# Mutations in a minibinder against the type-2 restriction enzyme PaeR7I

Target sequence: MNGFCRLISELLRANGFTDEHIHIEQKLELPGYFRPTKRWDMVVVFEGRLVAALEFKSMAGSFGNNFNNRAEEAIGTGADMRLALKKGAMGKGAKPWIGWLMLLEDSVESTRTASVKEPHFPVMRDFQQQSIAGRFAVLFRKLVEERYFDSTALLMCTRTAGQTGLYTEPHQDLAMKPFLTSLANHLQQFRRY

Starting binder: MKKKKSLDEVAEILLDILEPLIKRRIKRSSGKSSEKEKEEAKKKIMKKLKKLFLEFLRDFPNS

Predicted starting complex, target first:
């Protein structure tokens, strides 16, 4: 994910942020509500105000029970940050942009319809007939809808993507363009010249 | 068949977002910018963005 942090840093620098504001190696901890701290992949702070925080996840290999663990991580991160902000942990009126991006392995296992167990109640309709990739799309849309994150993205690639330069965006609302555009729109209010 | 995206497509997305800001930065540094200076700046940024996105893909799944 270092290359993507550097990509986002270019967008930030174009908006007037400097290396003293952009944190990608150190000073990545932000306070939580249910836990003392959370380490993010990227943190942007300007004049004591949180501007943005970003998480980048990769997932490959076996997808057995791993979807629920990843969902719990995303939900917990979003809920904990939302409550910490509401309680003033990062200052009164803080309105950072919070983003979550996943790079998921493109394979038969991640794209085939995944089974569910429904011994007592059916799963909610939008989870019916979904692959693992489909489940992440449902989750990421709901995280934005419930305002846990300002934007989420789901990209897919094979393990040879570093050689081919190829990836896919299976869902246009969870693609690079809306993700980066959402951040860029947020950064306009902080432009310094 | 799945729709595959390439480095060129990602770089174009980023350039479209960055282009107004790049033009504004060039104008400030020189006071007035030529079309040649704007074109050179775009090419340089495109090359950098392609390199950085390729590094992102290269680290998969170890990011």

All structures and binding effects here were computed, not measured.

## I13V+F60I

Binder I13 touched target K177, while binder F60 lay against target S58–A60, L103–E105 and C157–R159. When I13V+F60I was modeled, the complex was destabilized. V13 kept its contact, but I60 no longer reached target S58–A60 or T158, suggesting that isoleucine underfilled the site.

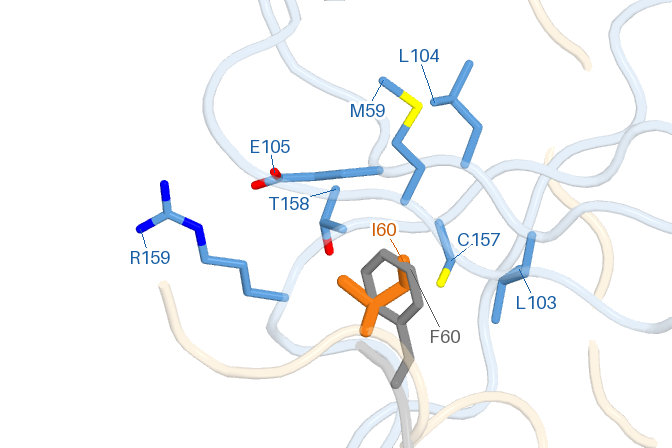
Binder F60I by target L103, E105 and C157, with the old side chain gray, the new one orange and target residues blue. Throughout, dashed lines are the polar contacts of just the one model drawn; only those that persist from model to model count as bonds in the text.

## K4H+I13T+R58M

Binder K4 rested on target T168 and I13 on K177, while R58 grazed G162. This mutant was predicted to leave binding about the same. H4 and T13 kept their partners and M58 settled against target G162, too little to displace the starting design.

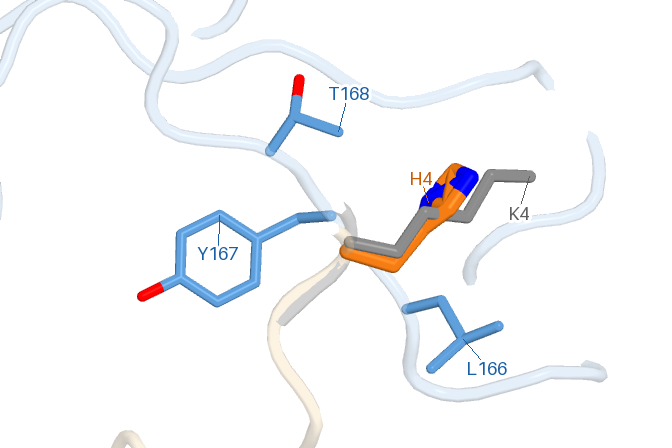
Binder K4H beside target L166, Y167 and T168.

## R25K+F56Y+F60W

Binder R25 skimmed target A14, F56 covered target M1, G3, F4 and L103, and F60 occupied its broad site. The computed result was much weaker binding. No reliable pose emerged. Enlarging both aromatic residues may have crowded the interface, though no mutation was isolated.

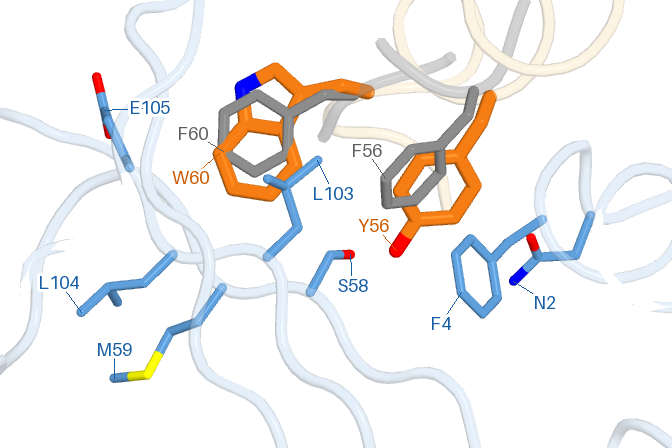
Binder F56Y and F60W near target F4, M59 and L103.

## K48H+F53D

Binder K48 formed a salt bridge with target E10, and F53 contacted target L7, Y167 and M176. Introduced into the running best, K48H+F53D produced a large predicted loss in binding. The mutant could not be placed with confidence, plausibly because it put a carboxylate against a hydrophobic patch and also gave up the lysine's charge.

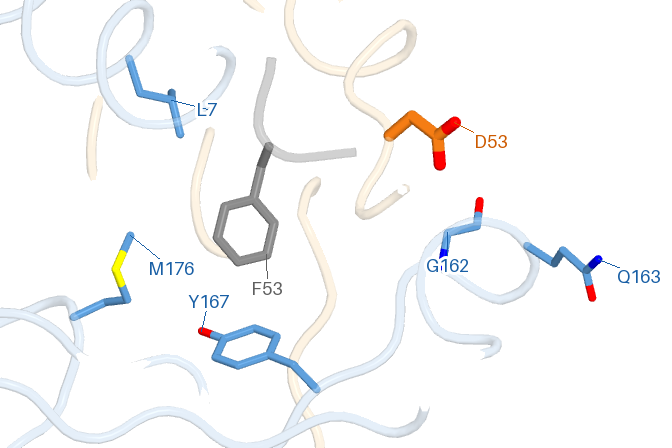
Binder F53D near target L7, Y167 and M176, with the mutant laid onto the earlier pose.

## M1S+R24N+L49I

Binder M1 had no steady partner, and L49 touched target E10. Binder R24 hydrogen-bonded to target Y193 but sat near the like-charged R191. When these mutations were modeled, the complex was stabilized, giving a new running best. S1 made a backbone hydrogen bond with target E169, I49 met target L7, and N24 had no steady contact. Relief of charge repulsion and better hydrophobic packing may both have helped.

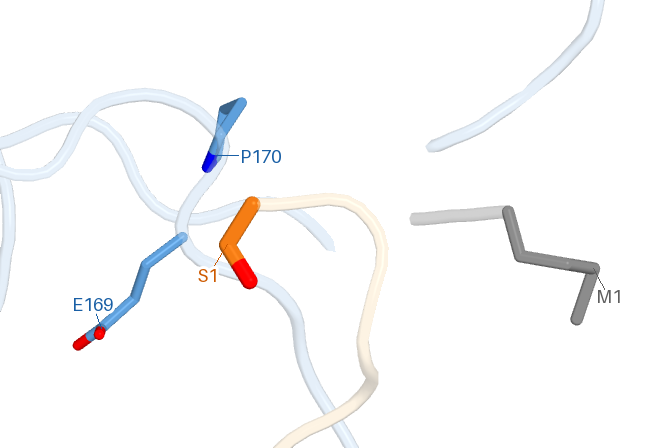
Binder M1S near target E169 and P170, with the old binder laid onto the new pose.

## F53K+F60W

Binder F53 now lay on target F4, L7 and Y167, with F60 still in its site around L103. The pair was predicted to worsen binding sharply, and the pose was uncertain. Lysine probably suited the hydrophobic patch no better than aspartate had, although tryptophan at binder position 60 could also have been responsible.

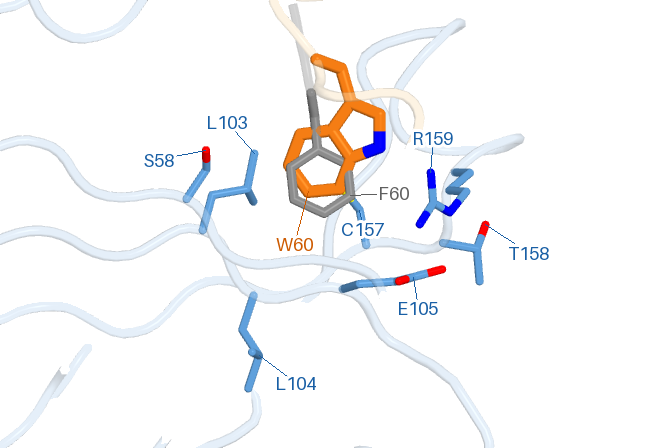
Binder F60W among target S58, L103, E105 and C157.

## E55Q+R58H

Binder E55 brushed target G3 and R6, and R58 leaned on G162. The computation gave weaker binding. Q55 packed against target G3, H58 only grazed G162, and binder F53 lost target F4. Removing the negative charge near target R6 may have contributed.

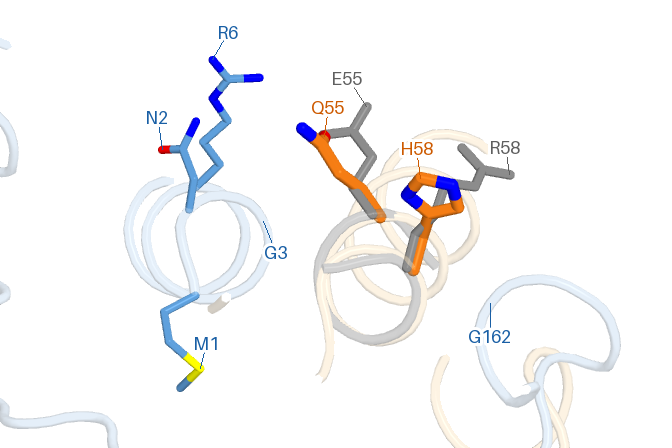
Binder E55Q and R58H near target G3, R6 and G162.

## L52Y

Binder L52 contacted target R6 and L7. Introduced alone, L52Y produced a predicted gain in binding and was carried forward. Tyrosine kept both partners and added target G3 and E10, while binder S63 gained a hydrogen bond to target S58. The larger ring probably covered more of this target helix, with a hydroxyl compatible with its charged surface.

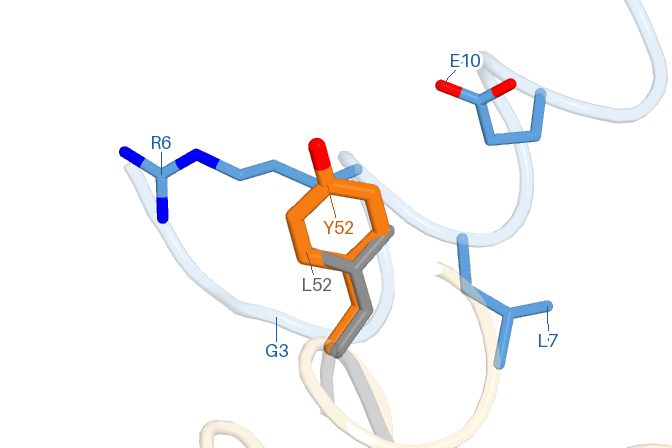
Binder L52Y against target G3, R6, L7 and E10.

## Y52N

Binder Y52 spanned target G3, R6, L7 and E10. When Y52N was modeled, the complex became less stable. Asparagine hydrogen-bonded to target R6 but fell short of E10, and the bond from binder S63 to target S58 disappeared. Broad coverage seemed more valuable here than an added polar bond.

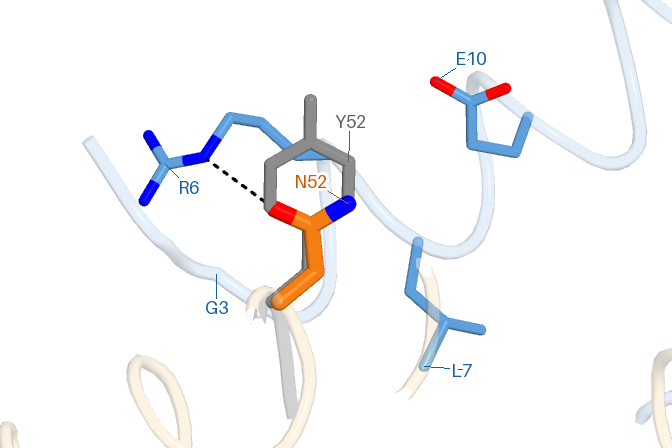
Binder Y52N against target G3, R6, L7 and E10.

## L7P+L21I

Binder L7 touched target G165 and shared a backbone hydrogen bond with it, while L21 contacted target A14. This mutant was predicted to improve binding and became the running best. P7, lacking an amide hydrogen, lost the bond but stayed against G165. I21 additionally reached target R191 and Y193, and binder V10 and I13 gained target M176. Proline may have steadied the start of the binder's first helix, but either mutation could explain the gain.

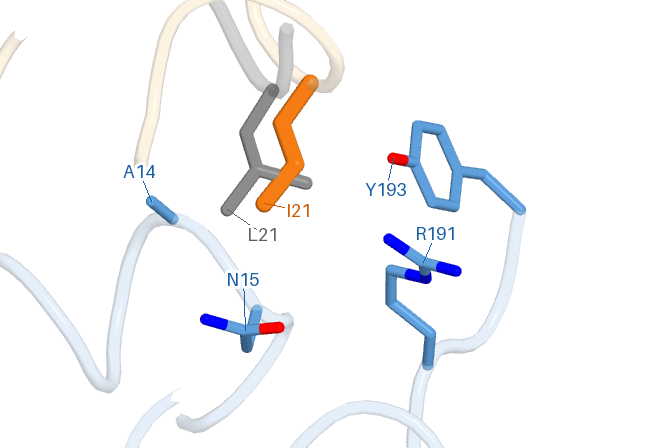
Binder L21I near target A14, R191 and Y193.

## K4R+L14K+S63G

Binder K4 skimmed target L166–T168, and L14 nestled among target L7, L11 and L180. Binder S63 touched target M1 and hydrogen-bonded to S58. Computed binding was far weaker. R4 met target L166, K14 retained only L180, and G63 lost the hydrogen bond. A charge among the target's leucines was a likely cost.

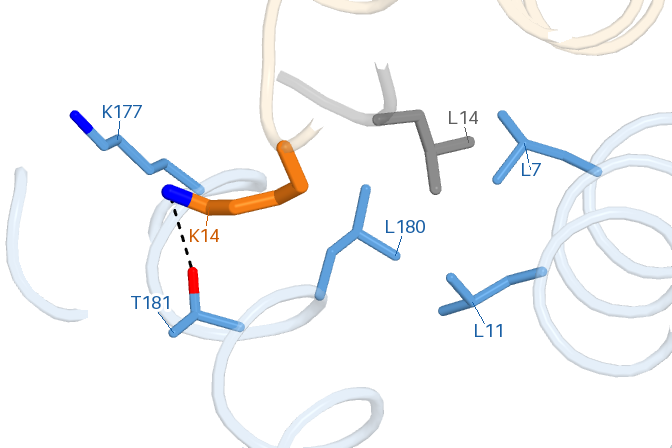
Binder L14K near target L7, L11 and L180.

## I49T+F53E+F56L

Binder I49 touched target L7 and E10; F53 covered F4, L7, L155 and Y167; and F56 covered M1, G3, F4, L101 and L103. Together, the mutations produced a large predicted loss in binding, with no dependable pose. Shedding hydrophobic surface while again charging binder position 53 probably undermined the core.

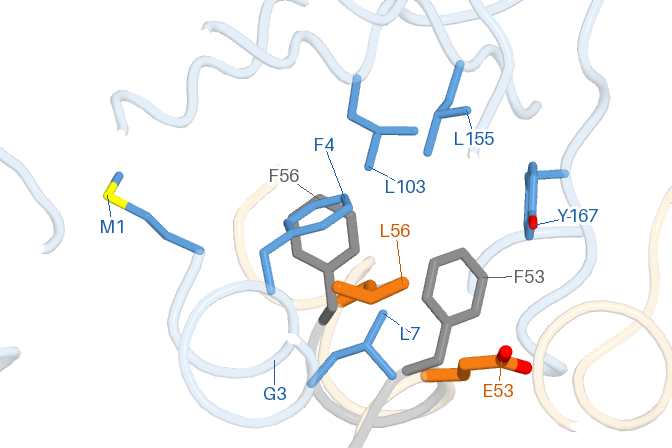
Binder F53E and F56L near target F4, L7, L103 and Y167.

## I13F+R25D+F60I

Binder I13 contacted target M176, K177 and L180, R25 hydrogen-bonded to the backbone of target A14, and F60 remained in its site. When this mutant was modeled, the complex was strongly destabilized. F13 lost target M176, D25 lost the hydrogen bond, and I60 missed target S58, M59 and T158. Isoleucine again seemed too small, though all three mutations shed contacts.

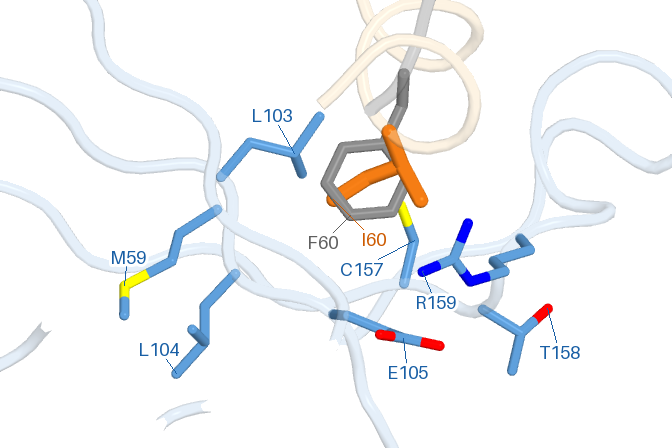
Binder F60I among target M59, L103, C157 and T158.

## P7L+I22V

Binder P7 rested on target G165, and I22 had no steady partner. The pair was expected to worsen binding. L7 regained its backbone hydrogen bond and V22 stayed off the target, but binder I13, I49 and F56 lost target L180, E10 and M1, respectively. This hinted that proline helped seat the binder, although I22V may have mattered too.

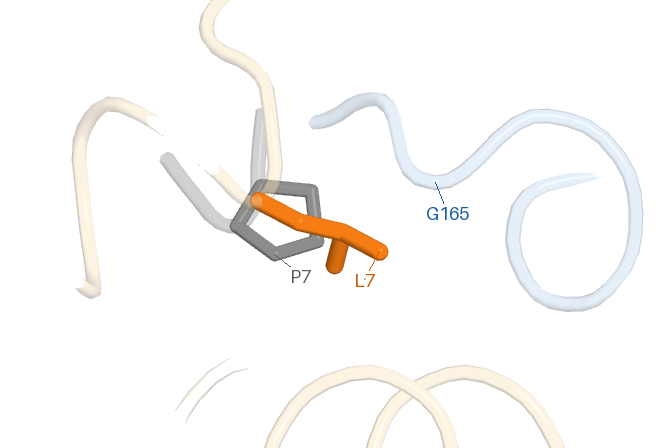
Binder P7L beside target G165.

## P7A+I13L+L57F

Binder P7 touched target G165, I13 touched M176, K177 and L180, and L57 touched A161 and G165. The computed outcome was much weaker binding. A7 only grazed G165, L13 kept its partners, and F57 added target L103, C157 and Y167. Binder L14, I49 and F53 each lost a contact, so the larger ring may have displaced neighboring packing; losing proline was another possible cause.

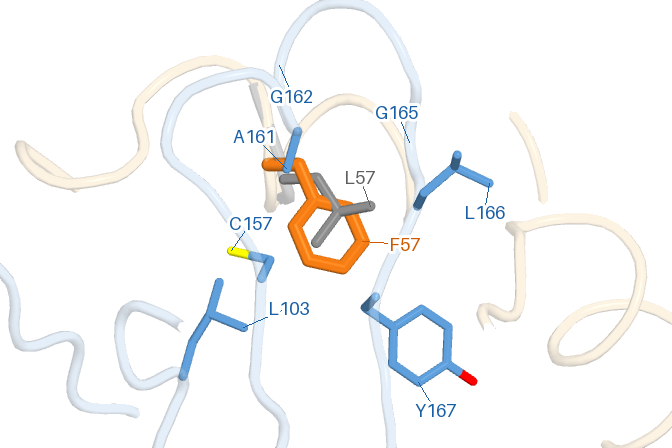
Binder L57F near target L103, C157, G165 and Y167.

## I26V

Binder I26 made no steady target contact. Introduced into the running best, I26V produced essentially no change in predicted binding and was not kept. Valine also stayed clear of the target, which probably explained the tolerance.

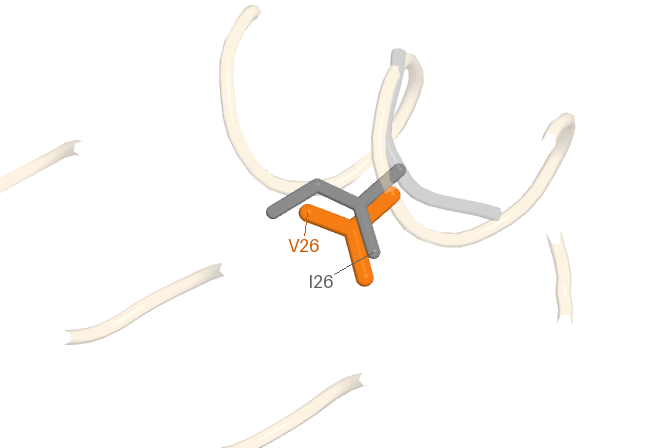
Binder I26V, with no target residue close enough to draw.

## E9S+L14P+F56V

Binder E9 brushed target Y167, L14 sat among target L7, L11 and L180, and F56 covered target M1, G3, F4, L101 and L103. When these mutations were modeled, the complex was greatly destabilized. S9 and P14 had no steady contacts, and V56 kept only target G3 and F4. Proline probably disturbed the helix, while valine left hydrophobic surface uncovered.

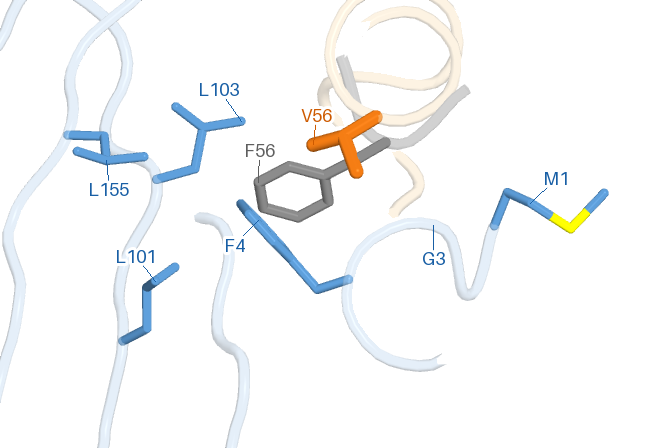
Binder F56V near target G3, F4, L101 and L103.

## The best design and what the target favors

The overall best carried M1S+R24N+L49I+L52Y+L7P+L21I. It had a confidently modeled interface and was predicted to bind far better than the starting design.

Final binder: SKKKKSPDEVAEILLDILEPIIKNRIKRSSGKSSEKEKEEAKKKIMKKIKKYFLEFLRDFPNS

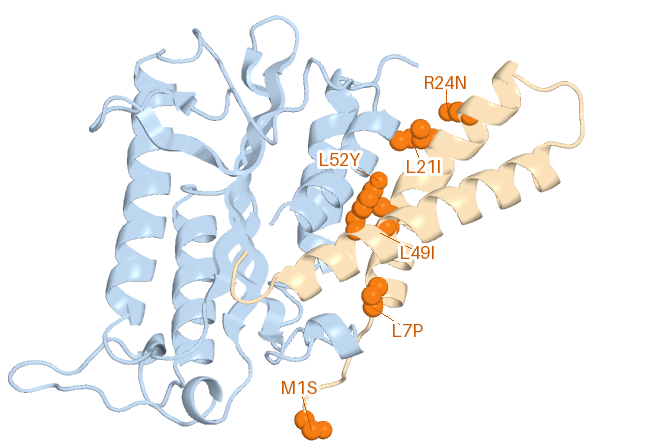
The final complex, with the target pale blue, the binder pale orange and side chains differing from the start as orange spheres.

The predictions favored a hydrophobic core built on three binder phenylalanines: F53 on target F4, L7 and Y167, F56 on target F4, L101 and L103, and F60 between target S58–A60, L103–E105 and C157–R159. Aliphatic binder residues extended it, with L14 among the target's leucines, I13 by M176 and L180, I49 on L7, and L57 by G165.

At the edges, the best-supported preference was tyrosine at binder position 52, which outperformed leucine and asparagine in single mutations. Binder P7, I21 and an uncharged residue at 24 near target R191 appeared in improved designs. The final model also paired binder K48 with target E10 and binder E55 with target R6.

The predictions disfavored charges at binder positions 14 and 53, proline at 14, phenylalanine at 57, and either smaller or larger replacements for F56 and F60. Each of these was tried only alongside other mutations, so its individual cost remained an inference.